The site on this Arm DNA-binding domain-containing protein, from an uncultured Alistipes species, posed a problem of mixed chemistry: a nanobody had to cover aliphatic and aromatic side chains on helix and strand while accommodating the polar groups among them. All structures and binding changes here were computed, and none was checked by experiment.

Target sequence: MERKRFSVTYFLRKARTNKAGLTPILARITTNGVSKEIYIQCLVPADKWSQFKERATGKDKLCQQVNSYLDDYRAIGR

Starting nanobody: EVQLVESGGGLVQPGGSLRLSCAASGRTFRLNMMAWFRQAPGQEREFVAGISPLGQIILYADSVRGRFTNSRDNSKNTLYLQMNSLRAEDTAVYYCAAVLFLETDSGRRASAYDYWGQGTLVTVSS

Predicted complex (target, then binder):
């Protein structure tokens, strides 16, 4: 049995940064070559984000919660 | 998938306070956008308050802003609504609601939510 092929990429929508300097994280979900972007209702300061690692980079509680959330969100798609 | 059960409703005098709870079952509670809606007899279900998965975005209907506080405790899979300065017009059945994949920026519409509790009655009367 072969697993369905899909991927999840997290990225920021910096144009949507709010007044507190927090930027929404989106998920791009690709299944069999077709992509959808969704707001995953999670915000992070853009200067605490690594696009290469697709994770928050700070050690503060917010960044830890964000990374835990992203891990759980990715697990739903499996 | 999540099952939701509201509690904390009751009879209270005007100016009083109540705290509603919504207990959730299921592994995905902390990933859901959560909201409170209410419905008075003969009226449509009305948005009351919403809260994002990490609590970073908290929304209120204008009619309750400053009086109600929406919060969540993801370690206990519980959504809360603290209602202060209650008025007769707050009388309604209060429902909690959840959705995992919100495709819009606004969670104020009832149609955006996939899971609903059975409701808890709040009566504000002298």
């Amino acid at each position: 049995m072969e697993r369905k092929r899909f991927s999840v990429t997290y990225f920021l929508r910096k144009a949507r940064t709010n007044k507190a300097g927090l930027t929404p994280i989106l998920a791009r979900i690709t299944t069999n070559g077709v992509s959808k972007e969704i707001y995953i209702q999670c915000l992070v300061p853009a200067d605490k984000w690594s696009q290469f690692k697709e994770r928050a980079t700070g050690k503060d509680k917010l960044c830890q919660q964000v990374n835990s959330y992203l891990d759980d969100y990715r697990a739903i798609g499996r | 998938e999540v099952q939701l059960v509201e509690s904390g409703g009751g009879l209270v005098q005007p100016g009083g306070s109540l705290r509603l709870s919504c207990a959730a079952s299921g592994r995905t509670f902390r990933l859901n956008m959560m909201a409170w809606f209410r419905q008075a007899p003969g009226q449509e279900r009305e948005f009351v308050a919403g809260i994002s998965p990490l609590g970073q975005i908290i929304l209120y209907a204008d009619s309750v802003r400053g009086r109600f506080t929406n919060s969540r405790d993801n370690s206990k899979n519980t959504l809360y609504l603290q209602m202060n300065s209650l008025r007769a017009e707050d009388t309604a059945v209060y429902y909690c609601a959840a959705v995992l994949f919100l495709e819009t920026d606004s969670g104020r519409r009832a149609s955006a939510y996939d899971y609903w509790g059975q409701g808890t009655l709040v009566t504000v009367s002298s």

Numbering runs sequentially along each chain, not by an antibody scheme. Residues belong to the nanobody unless assigned to the target.

## Trial 1: F101→L

Leucine replaced F101 in CDR3, whose ring lay against target I38 and Y73. The takeaway was that predicted binding improved, making this the running best. Leucine kept both partners, so an aromatic ring was apparently unnecessary for reaching them.

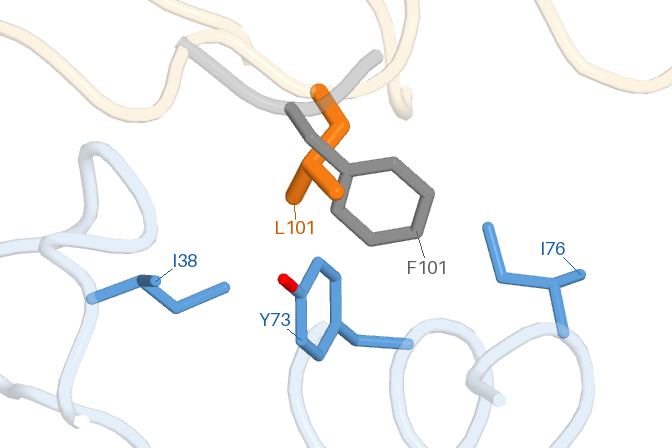
F101→L beside target I38, Y73 and I76, with the old side chain gray, the new one orange and target residues blue. In every panel, a dashed line is a polar contact in that particular model; the discussion ignores those that don't recur across predictions.

## Trial 2: R30→L/L100→F

R30 in CDR1 formed a salt bridge with target D72, and L100 rested on target I76. When leucine and phenylalanine took their places in the running best, predicted binding declined. F100 kept the same partner, but L30 only grazed target Y69, suggesting that the lost charge pair went uncompensated.

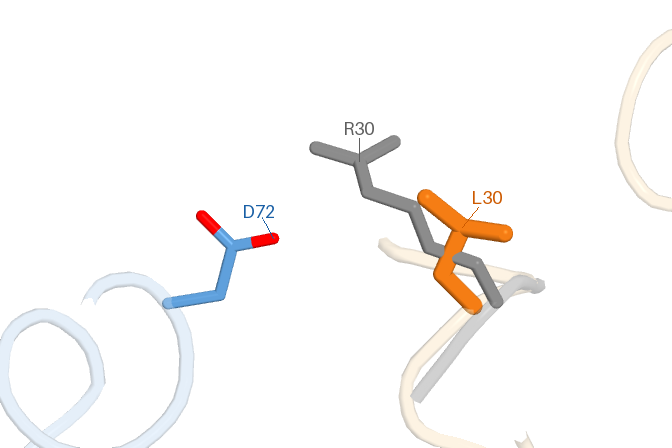
R30→L beside target D72.

## Trial 3: L101→Y/E103→D

L101 touched target I38 and Y73, while E103 paired with target K36 and leaned on target I38. In the calculations, these changes appeared to compromise binding. Tyrosine preserved leucine's contacts, but D103 merely brushed target Q41. One methylene shorter, aspartate probably could not reach the lysine.

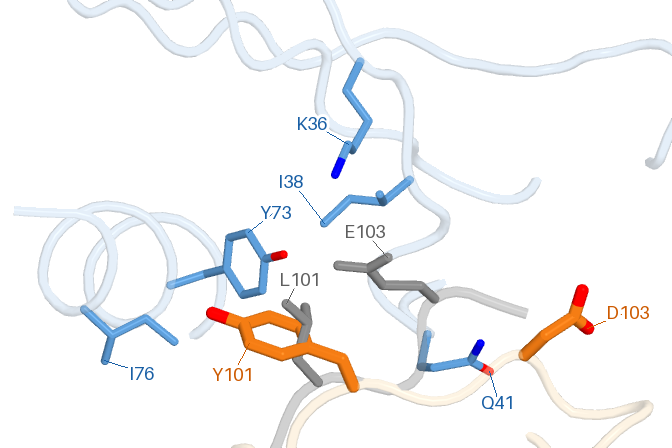
L101→Y/E103→D among target K36, I38, Q41, Y73 and I76.

## Trial 4: P53→L/L101→V

P53 in CDR2 sat against target Q41 and Y69, and L101 against target I38 and Y73. For this variant, modelled binding deteriorated sharply. No reliable arrangement of the complex emerged, so I can only suspect the loss of proline's rigidity or valine's shorter reach.

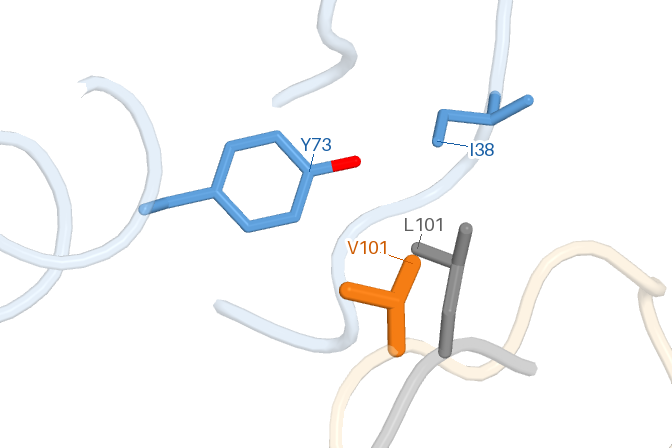
L101→V beside target I38 and Y73.

## Trial 5: R30→K/I57→V

These conservative changes affected R30, the partner of target D72, and I57 in CDR2, which touched target L43. The new form was predicted to perform worse than the running best. Its placement was too uncertain to show why, though preserving charge and hydrophobic character apparently did not suffice.

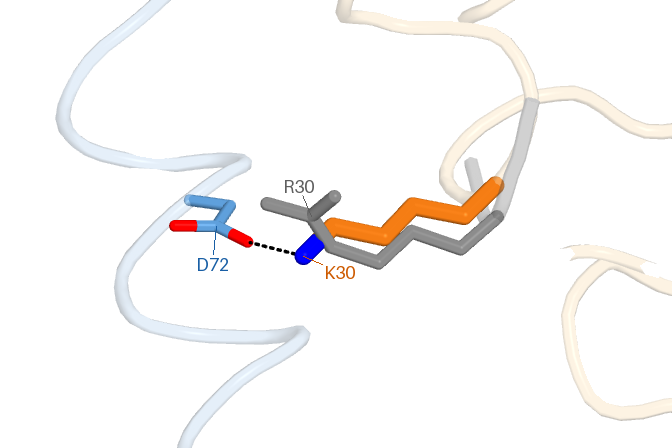
R30→K beside target D72.

## Trial 6: L100→W/L101→W

Tryptophans replaced L100, on target I76, and L101, on target I38 and Y73. By prediction, this variant should bind less tightly than the running best. Its contacts could not be assigned with confidence, but adjacent indole rings may have crowded the loop.

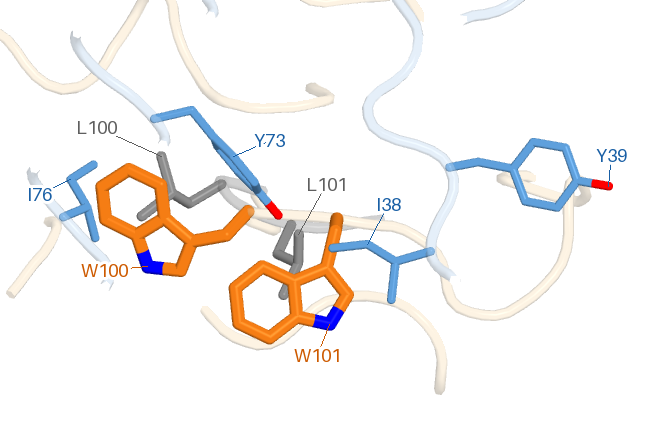
L100→W/L101→W near target I38, Y39, Y73 and I76.

## Trial 7: R30→S/P53→D

Serine replaced the arginine bridging to target D72, and aspartate the proline against target Q41 and Y69. The upshot was a steep fall in predicted binding, with no dependable model of the complex. Removing a positive charge and adding a negative one may have suited the target's acidic D72 poorly.

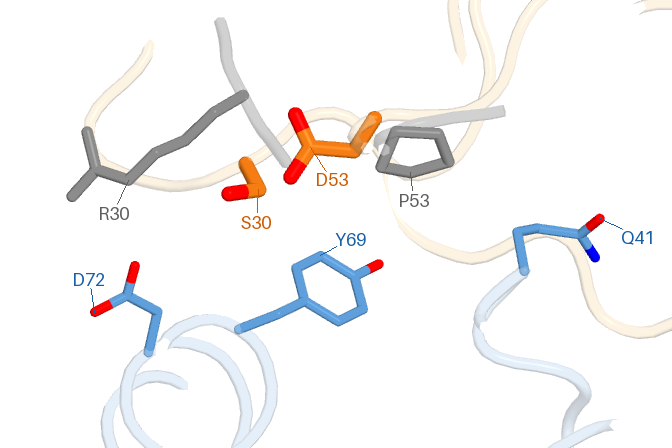
R30→S/P53→D with target Q41, Y69 and D72.

## Trial 8: R30→P/Q56→F

R30 paired with target D72, while Q56 in CDR2 lay against target L43 and hydrogen-bonded to its backbone. With proline and phenylalanine introduced, computed binding declined severely. The geometry was unresolved, but neither new side chain could supply its predecessor's polar interaction, a plausible cause.

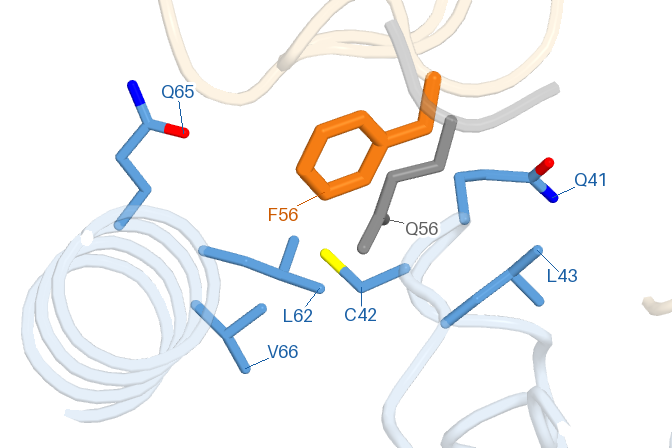
Q56→F among target Q41, C42, L43, L62, Q65 and V66.

## Trial 9: L100→T/L101→F

Threonine replaced L100, on target I76, and phenylalanine returned in place of L101, on target I38 and Y73. The pair appeared to boost predicted binding and became the running best.

T100 made no lasting contact, but F101 now lay along the target helix at Y69, Y73 and I76, reaching G77. L102 regained target Q41, while L31 lost target I76. This design differed from the start only by L100→T, so that change earned the gain over the start, perhaps by making room for the ring.

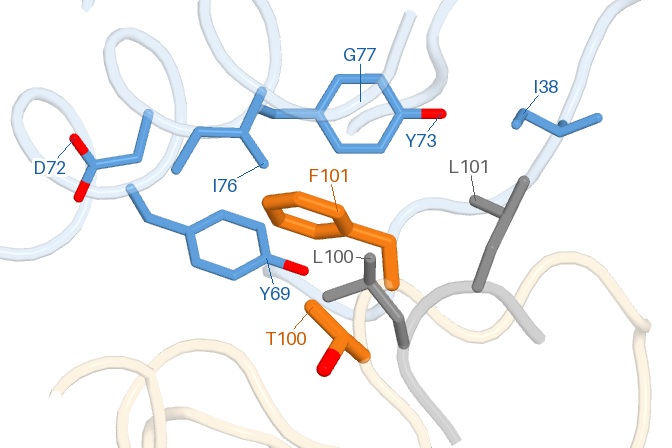
L100→T/L101→F with target I38, Y69, D72, Y73, I76 and G77.

## Trial 10: R30→I/L31→A

In CDR1, R30 bridged to target D72 and L31 covered target Y69 and D72. For this variant, predicted binding deteriorated greatly. I30 settled against both target residues, A31 scarcely reached the tyrosine, and E103 left target I38. Isoleucine's packing probably could not repay the loss of a salt bridge and leucine's bulk.

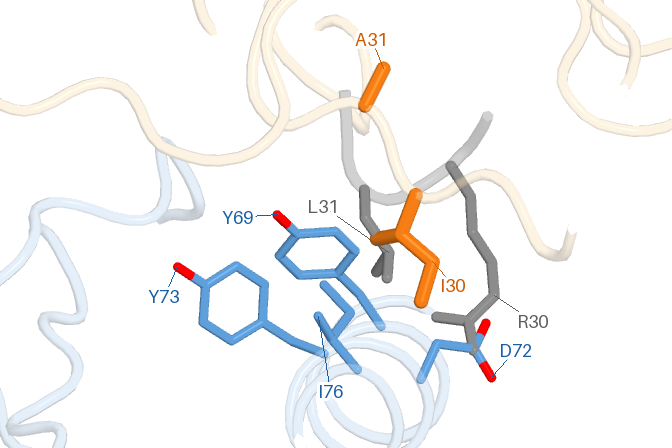
R30→I/L31→A near target Y69, D72, Y73 and I76, with the old binder superposed on the new pose.

## Trial 11: F101→M/L102→K

F101 spanned target Y69, Y73, I76 and G77, and L102 touched target Q41. In the model, this form performed worse than the running best. M101 met target I40 and Y73, while K102 only skimmed target Y39. L31 gained target Y73 and I76, and L54 gained target Y69, apparently too little to replace the CDR3 packing.

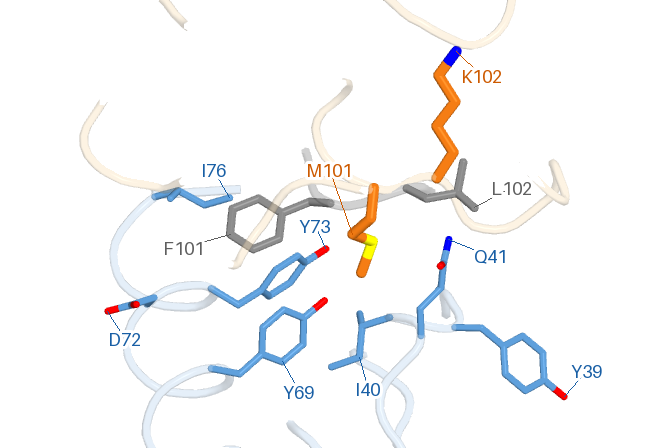
F101→M/L102→K among target Y39, I40, Q41, Y69, Y73 and I76.

## Trial 12: L102→T/E103→W

L102 rested on target Q41 and E103 on target I38. The variant was expected to bind far less tightly than the running best. Yet both contacts survived, T102 added a backbone hydrogen bond to target Q41, and L31 gained target I76. The contacts did not explain this result.

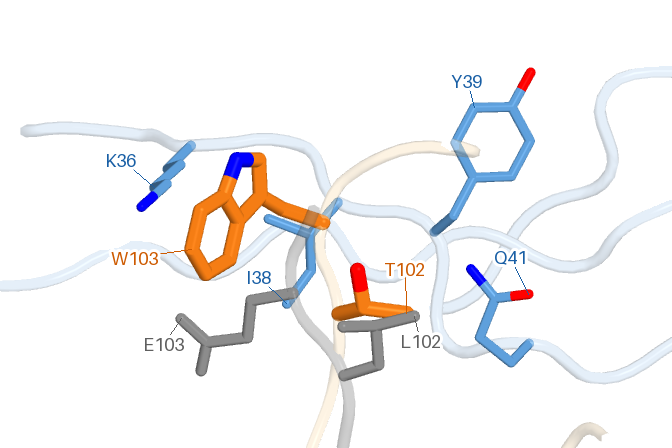
L102→T/E103→W beside target K36, I38, Y39 and Q41.

## Trial 13: F101→V/E103→V

Valines replaced F101, along the target helix, and E103, on target I38. The computed verdict was weaker binding. V101 hardly reached target Y73 and V103 had no consistent partner, although L31 picked up target I76. Valine was probably too short at one or both positions.

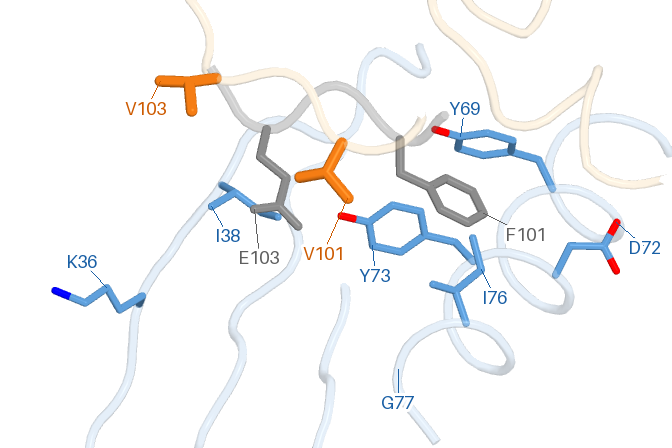
F101→V/E103→V with target K36, I38, Y69, Y73, I76 and G77.

## Trial 14: S52→T/T104→D

S52 in CDR2 and T104 in CDR3 each made only glancing contact with target Q41. When these changes entered the running best, predicted binding improved, and both were carried forward.

T52 remained peripheral, whereas D104 lay against target I38 and hydrogen-bonded to the backbone of target Y39, including a main-chain pairing. Securing CDR3 to that strand seemed the likelier explanation, though neither change was tried alone.

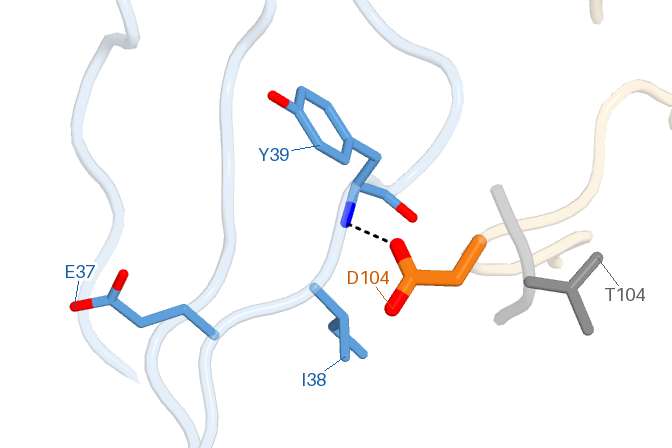
T104→D beside target E37, I38 and Y39.

## Trial 15: L31→S/I57→L

L31 covered target Y69 and D72, and I57 touched target L43. Serine and leucine at these positions appeared to compromise predicted binding badly. The nanobody could not be placed reliably; a small polar serine may have left the tyrosine uncovered, or the altered branching at position 57 may have mattered.

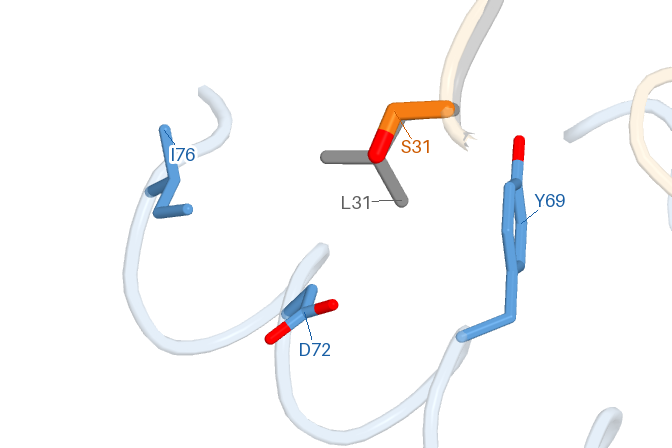
L31→S near target Y69, D72 and I76, with the variant superposed on the earlier design's pose.

## Trial 16: L54→F/F101→L

L54 in CDR2 sat on target Q65 and V66, while F101 contacted target Y69, D72, Y73, I76 and G77. For this variant, computed binding deteriorated steeply, leaving no trustworthy geometry. F54 may have been too bulky, or leucine, helpful in trial 1, may have been a poor substitute once the ring lay along the helix.

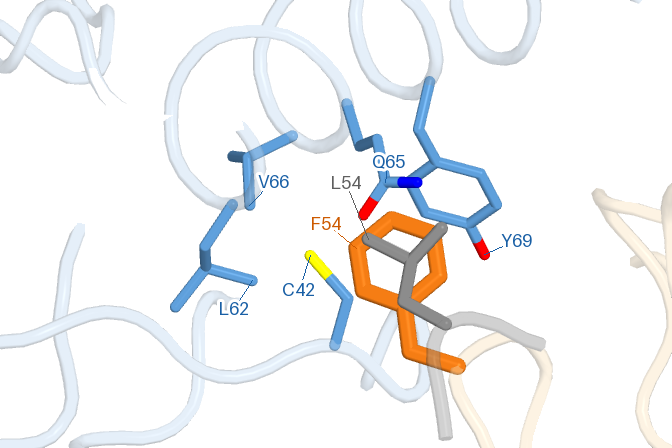
L54→F among target C42, L62, Q65, V66 and Y69.

## Trial 17: L102→I/D104→T

L102 touched target Q41, and D104 held the target strand at I38 and Y39. This form was predicted to perform far worse than the running best. I102 only grazed target Y39 and Q41, and T104 had no stable contact. F101 lost target Y69, which L54 picked up, and L31 gained target I76. Releasing the strand probably unsettled CDR3.

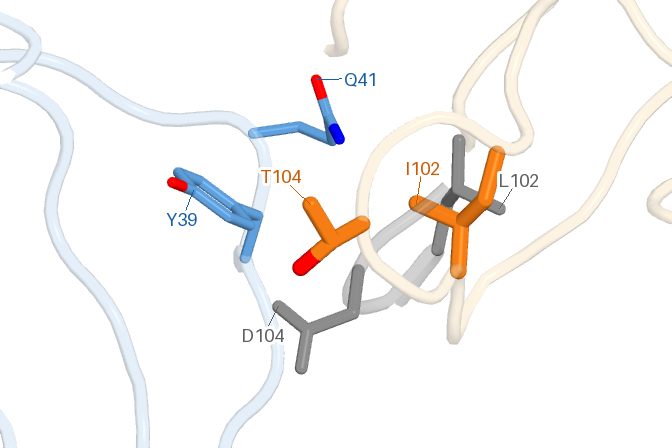
L102→I/D104→T near target Y39 and Q41, with the old binder superposed on the new pose.

## Trial 18: L31→S/V99→I

Serine again replaced L31, on target Y69 and D72, while isoleucine replaced V99, a CDR3 residue without a regular target partner. According to the model, this variant should bind much less tightly than the running best. Its contacts were uncertain, but every variant that shortened L31 fared very poorly, implicating that leucine without isolating it.

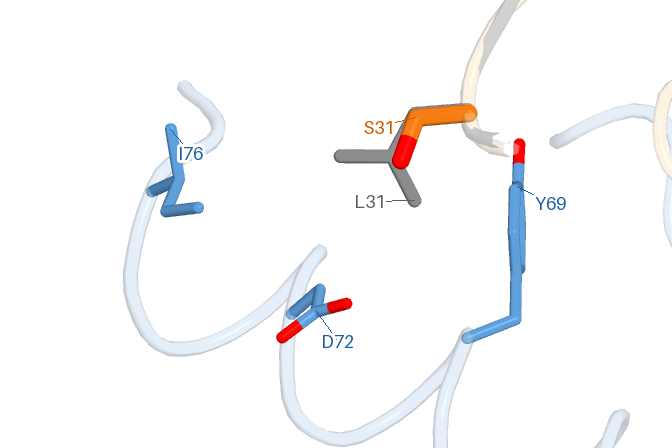
L31→S beside target Y69, D72 and I76, with the variant overlaid on the earlier design's pose.

## The final design and what the predictions favored

The best design came from trial 14 and carried S52→T/L100→T/T104→D relative to the start. It was predicted to bind far better than the starting nanobody, with moderate confidence in the modelled interface.

Final sequence: EVQLVESGGGLVQPGGSLRLSCAASGRTFRLNMMAWFRQAPGQEREFVAGITPLGQIILYADSVRGRFTNSRDNSKNTLYLQMNSLRAEDTAVYYCAAVTFLEDDSGRRASAYDYWGQGTLVTVSS

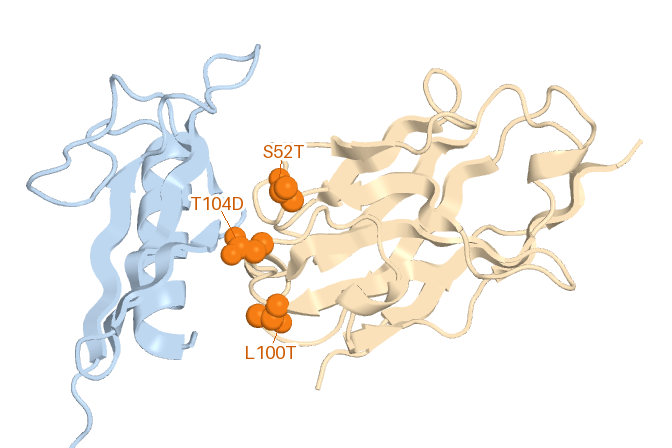
The whole final complex, with the target pale blue, the binder pale orange and side chains that differ from the start as orange spheres.

Along the target helix, the predictions favored arginine at binder position 30 to pair with target D72, surrounded by nonpolar packing from L31, P53, L54 and F101. That phenylalanine did best beside a small threonine at position 100, which itself needed no contact.

Along the target strands, they favored packing combined with backbone hydrogen bonds. Q56 bonded to target L43 with I57 alongside, D104 bonded to target Y39, and L102 and D105 engaged target Q41. E103 linked the two surfaces, lying on target I38 and hydrogen-bonding to target Y73.

The changes to avoid were replacing R30 or P53, shortening L31 or E103, disturbing L102 or D104, and adding aromatic bulk at binder positions 54, 56, 100 or 103. All came in paired changes, so each is a caution drawn from the predictions, with its individual cost unknown.